# Designing a nanobody against SecB

The target was the protein-export chaperone SecB from Sphingobacteriaceae.

Target sequence: MQSASFQLRDYQFIKVDLNNSSIKNNDINISFDVAGIYFPQKNNYELTFKSSARSEGEEMSFISVTCLANFSFDNVGSLEEIPDYFYQNAIAIVFPYLRAFISLITTQANVRPVILPTLNLSQLTTPLKGNTTTQSN

Starting nanobody, numbered sequentially along the chain: QVQLQESGGGLVQAGGSLRLSCVASGRISDDNRMVWFRQAPGKERKFVAAIIVDVTFYAESVKGRFTISRDNAKNTVHLQMNSLKPEDTAVYYCHSYDFDRSENYWGKGTQVTVSS

Here is the predicted structure of the unmutated complex.
Amino acid sequence: MQSASFQLRDYQFIKVDLNNSSIKNNDINISFDVAGIYFPQKNNYELTFKSSARSEGEEMSFISVTCLANFSFDNVGSLEEIPDYFYQNAIAIVFPYLRAFISLITTQANVRPVILPTLNLSQLTTPLKGNTTTQSN
Amino acid sequence: QVQLQESGGGLVQAGGSLRLSCVASGRISDDNRMVWFRQAPGKERKFVAAIIVDVTFYAESVKGRFTISRDNAKNTVHLQMNSLKPEDTAVYYCHSYDFDRSENYWGKGTQVTVSS
């Protein structure tokens, strides 16, 4: 009897916004957003992972990056069978790519480098699970 | 505060087509997920389609028949529904989650009725 397993199949950065005119001060707020869609018929999962940075007090981000990542499951047949550790691990697998990409963009654009902080990934697990939609239920 | 409003529902014969629209009344970034759900009487609300930026996702029961699209200039998301079947009869709801405000937005729904 095999436990559930999963694998990252692909990821893509689908949107990058950089707006230098929105940089207003040295104090920067960084936010993370996660959501997902589970497809039981194909037994895959689409993770949306977005990170943004804005100057303190500003509504508009001066950078945001949105990543879509596709995972496949073995031995999972429904949303309820997705193990809780998947949500944390999916975030942990994608986070380094997002961190590296934001750093590359801000450095190459010759703006203040944005380096995403060490993330307590468990803080995103509950929002991801709660923001997961399934194709047929 | 953002409000979502659906339109374009109605009565249509099986095999026909309808185009639903969802208009947002406030700022929504296009990488916030816009989702169509539907709910038949006495049933749970079910996922139909989603769009994030230009990437689309569909429930298997509607794939090939329905198309979700976005018009950012008009702050509108559309659901083109072709080859309609009686089992597509439901109230269709537009939904978005605004990450910046941690708020869910739901429209009031638009009725779609497909007669045989």
């Amino acid at each position: 009897m095999q436990s559930a397993s999963f694998q990252l199949r692909d990821y893509q950065f689908i949107k990058v916004d950089l707006n230098n005119s929105s940089i207003k001060n040295n104090d920067i707020n960084i936010s993370f957003d996660v959501a997902g869609i589970y497809f039981p018929q194909k037994n895959n999962y689409e993770l949306t992972f977005k990170s943004s940075a804005r100057s303190e007090g500003e509504e508009m981000s001066f950078i945001s990056v949105t990543c879509l990542a596709n995972f496949s499951f073995d031995n999972v047949g429904s949303l309820e069978e997705i193990p809780d550790y998947f949500y944390q691990n999916a975030i942990a697998i994608v986070f380094p790519y997002l961190r590296a990409f934001i750093s590359l963009i801000t450095t190459q654009a010759n703006v203040r480098p944005v380096i995403l902080p060490t993330l307590n990934l468990s803080q995103l697990t509950t929002p991801l699970k709660g923001n997961t939609t399934t194709q047929s239920n | 505060q953002v409000q979502l409003q659906e339109s374009g529902g109605g009565l249509v014969q099986a095999g026909g087509s309808l185009r639903l629209s969802c208009v947002a009344s406030g700022r929504i970034s296009d990488d916030n997920r816009m989702v169509w759900f539907r709910q038949a009487p006495g049933k749970e609300r079910k996922f139909v389609a989603a769009i994030i930026v230009d990437v689309t996702f569909y429930a298997e029961s509607v794939k090939g028949r329905f198309t979700i699209s976005r018009d950012n200039a008009k702050n509108t998301v559309h659901l083109q529904m072709n080859s309609l079947k009686p089992e597509d009869t439901a109230v269709y709801y537009c939904h978005s989650y605004d990450f910046d405000r941690s708020e869910n937005y739901w429209g009031k729904g638009t009725q779609v009725t497909v007669s045989s």

All structures and changes in binding described here came from computation, not from experiment.

## Round 1: Asp54Tyr

The Asp54Tyr substitution in CDR2 was predicted to boost affinity greatly. Aspartate had made no stable contact, whereas tyrosine packed against the target's Ile14, a hydrophobic partner well suited to an aromatic ring. Elsewhere, binder Tyr97 gained packing and a hydrogen bond with target Asp33, and binder Glu60 met target Gln41. The variant became the running best.

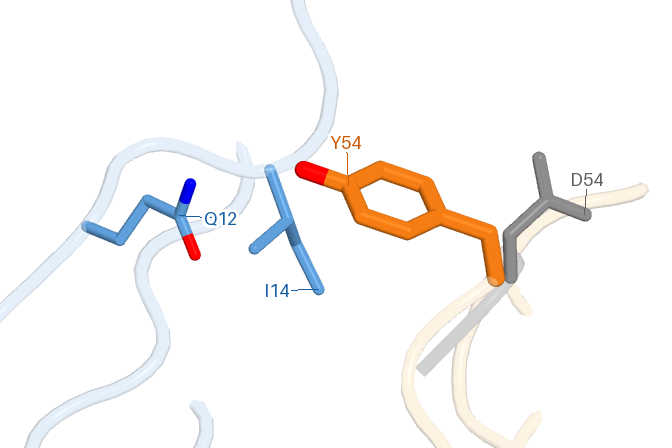
Asp54Tyr is shown with target Gln12 and Ile14, with the old side chain in gray, the new one in orange and target residues in blue. Dashes in these pictures mark polar contacts in a single prediction; the discussion ignores those that don't recur across predictions.

## Round 2: Arg27Lys/Asp100Leu

Predicted affinity following Arg27Lys/Asp100Leu turned out far lower. Neither residue at CDR1 position 27 held a steady contact. In CDR3, Asp100 had formed a salt bridge with target Lys50, which uncharged leucine could not replace, and binder Tyr97 also lost its hold on target Asp33. Asp100Leu was the likelier cause, although it was not tested alone. Both substitutions were discarded.

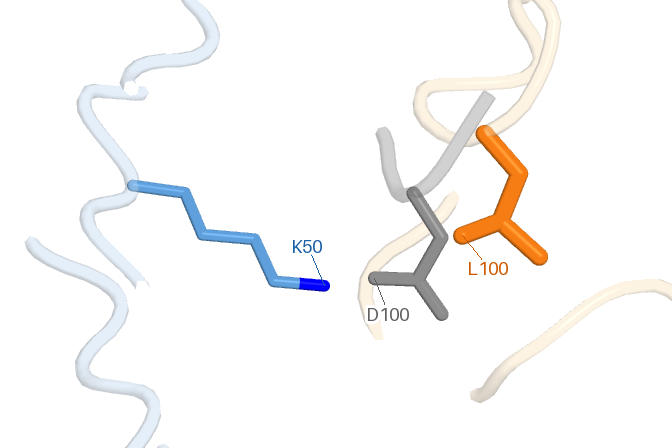
Asp100Leu is shown beside target Lys50.

## Round 3: Arg33Gln/Tyr97Arg

In the model, Arg33Gln/Tyr97Arg amounted to an improvement. In CDR1, glutamine kept the packing against target Ile37 but gave up arginine's hydrogen bonds to the backbone of target Gly36 and Asn131.

In CDR3, Tyr97 had packed against and hydrogen-bonded to target Asp33 and Asn131. Arginine still packed against Asn131 and formed a salt bridge with Asp33. This charge pairing may have outweighed the lost hydrogen bonds, but the two substitutions could not be judged separately. Both entered the running best.

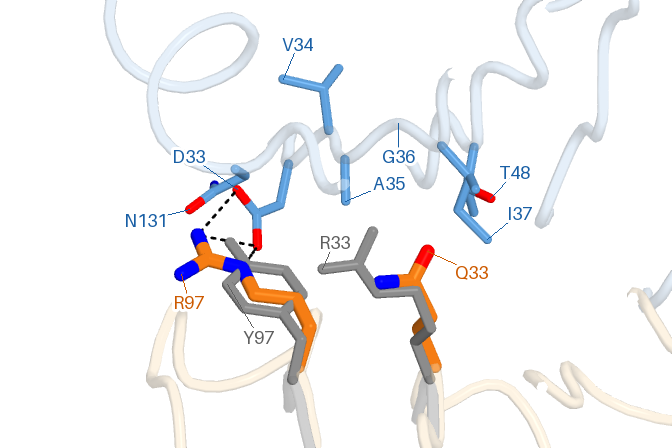
Tyr97Arg and Arg33Gln are shown with target Asp33, Val34, Ala35, Gly36, Ile37, Thr48 and Asn131.

## Round 4: Asn104Arg

Versus the running best, the Asn104Arg variant was predicted to be a much weaker binder. This CDR3 asparagine had only grazed target Asn131, while arginine hydrogen-bonded to the backbone of target Gly130.

However, binder Arg97 lost its salt bridge with target Asp33, and binder Asp100 came close to that same negative charge. Binder Asp31 and Phe47 also lost packing contacts, although Val55 gained one. The new hydrogen bond apparently came at the expense of better interactions, and Asn104 was retained.

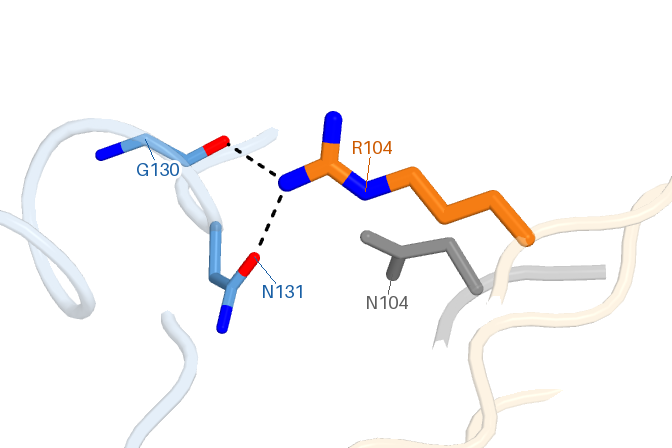
Asn104Arg is shown with target Gly130 and Asn131.

## Round 5: Thr56Ile

The Thr56Ile substitution in CDR2 left predicted affinity about the same. Neither side chain engaged the target consistently, so the added hydrophobic surface presumably had nothing to pack against. The running best kept threonine.

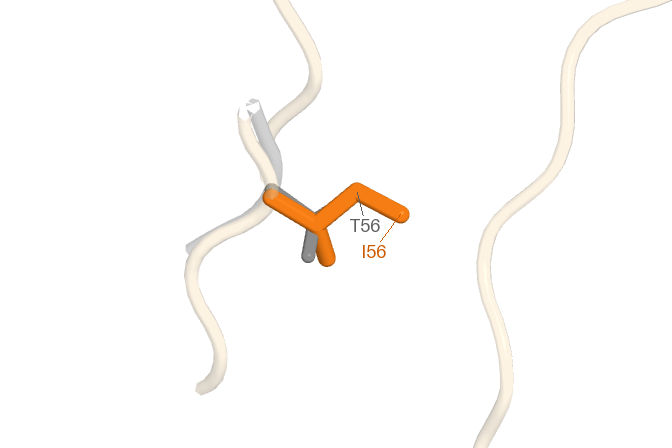
Thr56Ile is shown with no target residue close enough to be drawn.

## Round 6: Ile52Pro

Computed affinity following Ile52Pro was far lower. Ile52 in CDR2 had packed against target Ile14 and Thr48, and with proline the nanobody could not be placed reliably on the target. Proline has less reach and restricts the backbone, so it may have spoiled both the packing and the shape of the loop. The substitution was rejected.

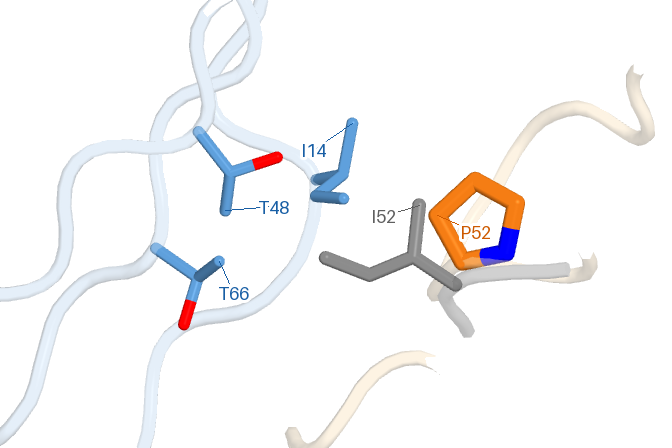
Ile52Pro is shown with target Ile14, Thr48 and Thr66, with the variant laid onto the earlier design's pose.

## Round 7: Tyr58Asp

The prediction for Tyr58Asp was an essentially neutral change. This CDR2 tyrosine had only brushed target Phe39, and aspartate made similarly slight contact with target Gln135. Such a marginal side chain seemed able to change in both size and charge at little cost. Tyr58 stayed.

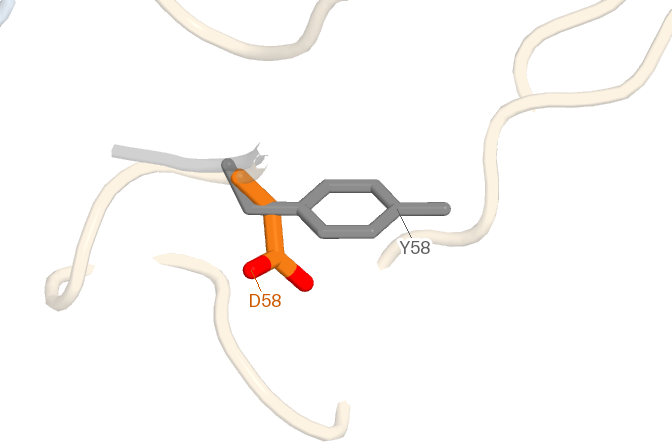
Tyr58Asp is shown with no target residue near enough to be drawn.

## Round 8: Ile52Leu/Ser102Gly

Against the running best, the Ile52Leu/Ser102Gly variant was modelled as a far weaker binder. Leucine packed against target Ile14 and Thr48 as isoleucine had, and binder Val55 gained contact with Ile14. In CDR3, glycine removed the hydrogen bond from Ser102 to target Asp33. That loss, a more flexible loop or a poorer fit of leucine's differently branched side chain could each have contributed. Neither substitution was kept.

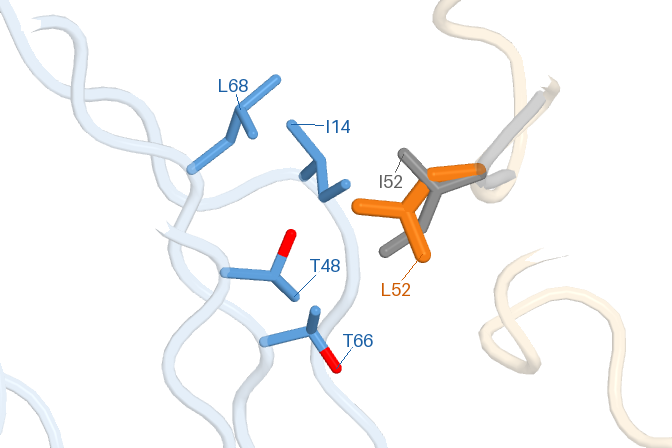
Ile52Leu is shown with target Ile14, Thr48, Thr66 and Leu68.

## Round 9: Gln33Glu

The Gln33Glu substitution was predicted to compromise affinity severely. Binder Gln33 had rested against target Ile37, but the glutamate variant yielded no dependable binding arrangement. The two side chains are almost the same shape, and the earlier arginine had also been accommodated. The likely problem was therefore a negative charge against a largely uncharged patch. Glutamine was retained.

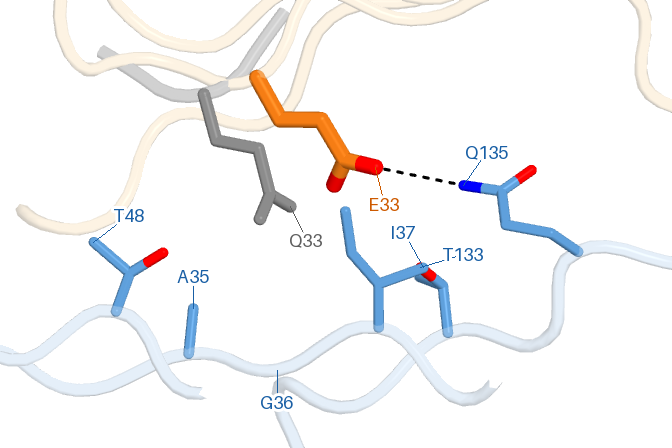
Gln33Glu is shown with target Ala35, Gly36, Ile37, Thr48, Thr133 and Gln135.

## Round 10: Ser29Lys/Met34Thr/Phe57His

Modelled affinity following Ser29Lys/Met34Thr/Phe57His turned out higher. In CDR1, Ser29 had lightly touched target Lys15 and Lys50, while Lys29 and both residues at position 34 made no lasting contact.

In CDR2, Phe57 had packed against target Phe39, Glu46 and Leu68. Histidine gave up Leu68 but kept the other two and added a hydrogen bond to Glu46. The backbone of binder Tyr58 also gained a hydrogen bond to target Gln135, while binder Phe47, Ala59 and Glu60 each lost a packing contact.

A polar ring plausibly suited a site that was both aromatic and acidic, although no variant isolated its effect. All three substitutions were carried forward.

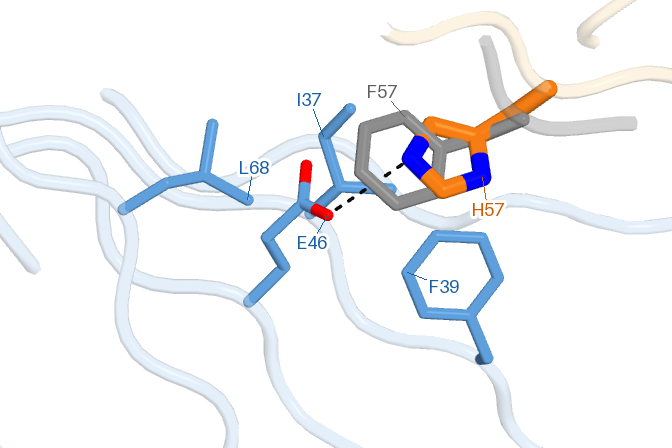
Phe57His is shown with target Ile37, Phe39, Glu46 and Leu68.

## Round 11: Ile52Trp/Ser102Phe

The computed result for Ile52Trp/Ser102Phe was a major setback. Binder Ile52 had by now been packing against target Leu68 as well as Ile14 and Thr48, and binder Ser102 had hydrogen-bonded to target Asp33. The variant could not be positioned with confidence. Either large ring might have crowded the interface, and phenylalanine had no hydroxyl to offer Asp33. Both substitutions were dropped.

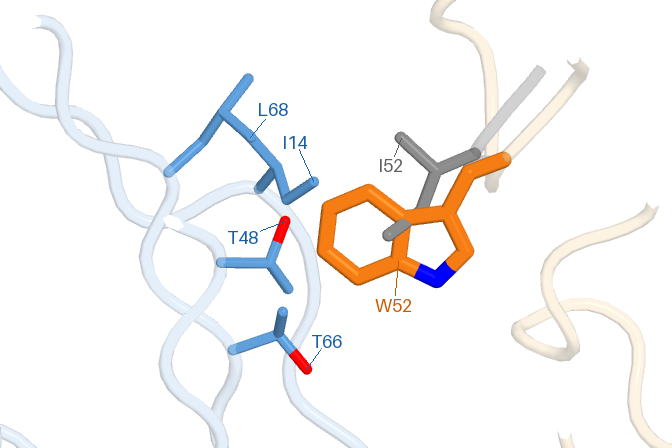
Ile52Trp is shown with target Ile14, Thr48, Thr66 and Leu68.

## Round 12: Ala59Ser

Versus the running best, the Ala59Ser variant was expected to bind about equally well. This CDR2 alanine had skimmed target Gln135 and Ser136, and serine merely extended that light contact to Asn137. Binder Phe47 lost its packing against target Thr133 without evident cost. The new hydroxyl found no hydrogen-bond partner on the target, and alanine was kept.

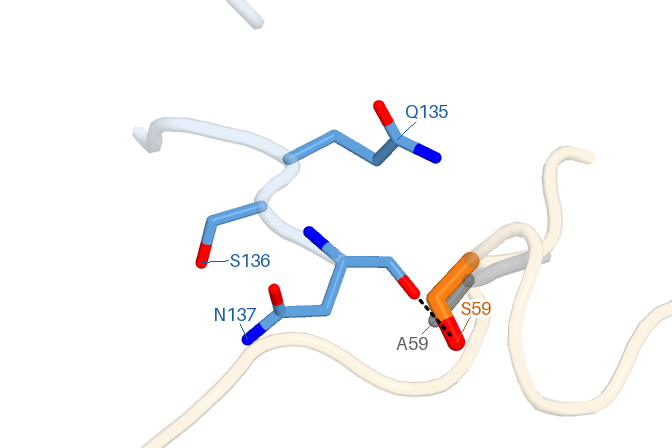
Ala59Ser is shown with target Gln135, Ser136 and Asn137.

## Round 13: Ile52His

The Ile52His substitution reduced predicted affinity. Histidine still packed against target Ile14 and Thr48 but no longer against Leu68. Binder Asp31 also lost its packing against target Lys15 and Lys50 and its hydrogen bond to target Thr66. A flat, polar ring seemed a poor match for this mostly hydrophobic site and may have shifted neighboring CDR1. Isoleucine remained.

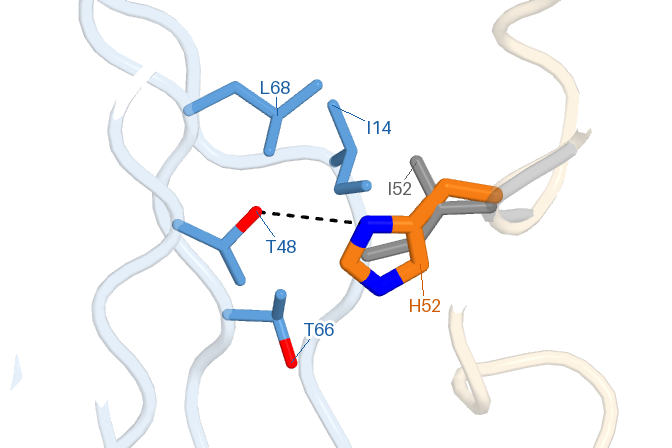
Ile52His is shown with target Ile14, Thr48, Thr66 and Leu68.

## Round 14: Tyr54Val/Arg97Ser

Predicted affinity following Tyr54Val/Arg97Ser fell sharply. In the running best, binder Tyr54 had packed against target Ile14 and hydrogen-bonded to target Gln12. Binder Arg97 had supplied the salt bridge to target Asp33, along with packing and a hydrogen bond at target Asn131.

With both side chains shortened, no credible arrangement of the complex emerged. Valine lacked the ring and hydroxyl, and serine lacked the reach and charge, but their shares of the loss were unknown. Neither was adopted.

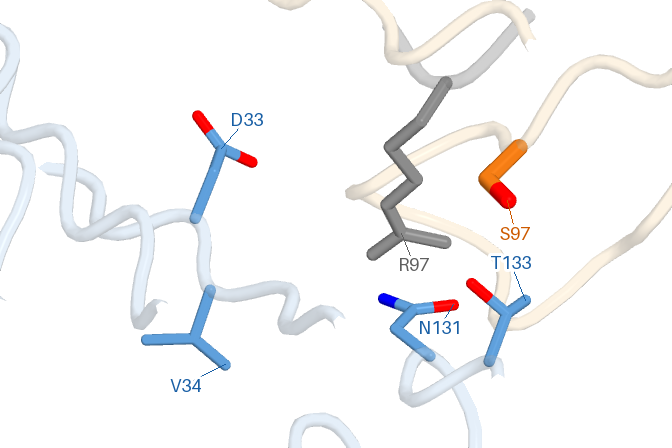
Arg97Ser is shown with target Asp33, Val34, Asn131 and Thr133.

## Round 15: Arg101Lys

In the model, Arg101Lys amounted to a roughly neutral change. This CDR3 arginine had formed a salt bridge with Glu59 in a target loop, whereas lysine held no regular contact. The bridge apparently contributed little, as is common for ion pairs exposed to water. The running best was unchanged.

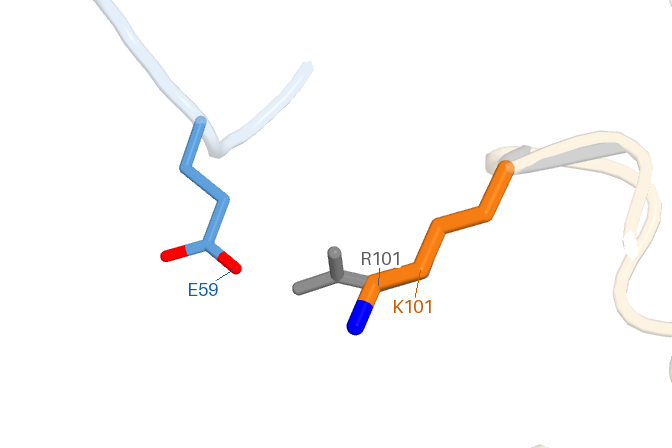
Arg101Lys is shown beside target Glu59.

## Round 16: Val53Trp/Phe99Ile/Ser102Gly

Compared with the running best, the Val53Trp/Phe99Ile/Ser102Gly variant was predicted to bind far more weakly. In CDR2, tryptophan packed against target Ile14 and Lys15, just as valine had. In CDR3, Phe99 had covered target Asp33, Val34, Ala35, Thr48 and Lys50, but isoleucine reached only Asp33 and Lys50.

Glycine again removed the hydrogen bond from binder Ser102 to target Asp33, and binder Asp30, Asp31 and Phe47 each lost a packing contact. The weakened CDR3 grip offered a plausible explanation, although crowding by tryptophan could not be excluded. All three substitutions were rejected.

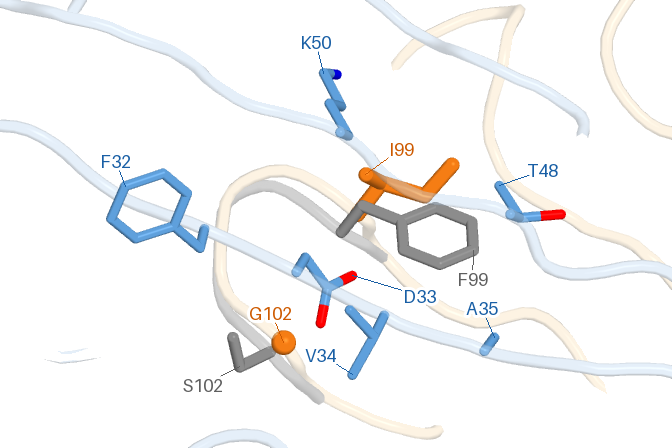
Phe99Ile and Ser102Gly are shown with target Phe32, Asp33, Val34, Ala35, Thr48 and Lys50.

## The final design

The best design overall came from round 10 and carried Ser29Lys/Arg33Gln/Met34Thr/Asp54Tyr/Phe57His/Tyr97Arg. It was predicted to bind far better than the starting nanobody, through a confidently modelled interface.

Final sequence: QVQLQESGGGLVQAGGSLRLSCVASGRIKDDNQTVWFRQAPGKERKFVAAIIVYVTHYAESVKGRFTISRDNAKNTVHLQMNSLKPEDTAVYYCHSRDFDRSENYWGKGTQVTVSS

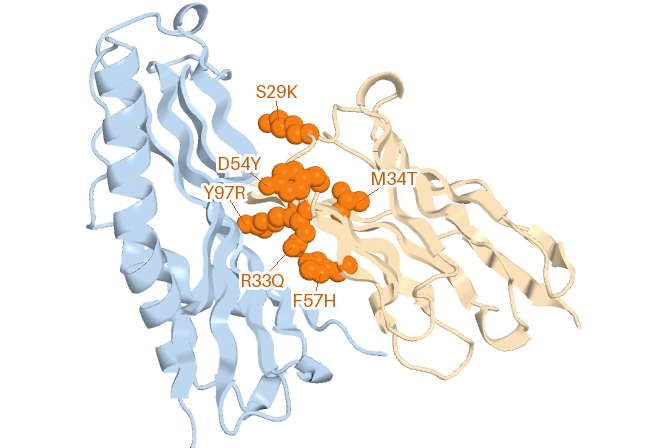
The final complex is shown with the target in pale blue, the binder in pale orange and the side chains that differ from the start as orange spheres.

## What the predictions favored

The predictions favored hydrophobic packing around target Ile14, supplied by binder Ile52, Val53 and Tyr54. Tyrosine at 54 gave the clearest individual gain, and no variant that replaced Ile52 matched the running best. The favored design also spread the broad ring of binder Phe99 across the target's strands and set His57, a polar ring, against target Phe39 and Glu46. Its framework residues Phe37 and Phe47 rested on target Thr133.

Around this packing, the models favored complementary charges. Binder Asp30 paired with target Lys15, and binder Asp31 and Asp100 with target Lys50. Target Asp33 was met by the positive charge of binder Arg97 and the small hydroxyl side chain of Ser102. Several of these preferences rested on combined substitutions or unchanged contacts and were therefore less certain.

Binder positions 56, 58, 59 and 101 tolerated the substitutions tried but gained nothing. The predictions argued against proline or histidine at binder position 52, a negative charge at 33 and arginine at 104. They also disfavored combinations that stripped away the CDR3 contacts with target Asp33 and Lys50.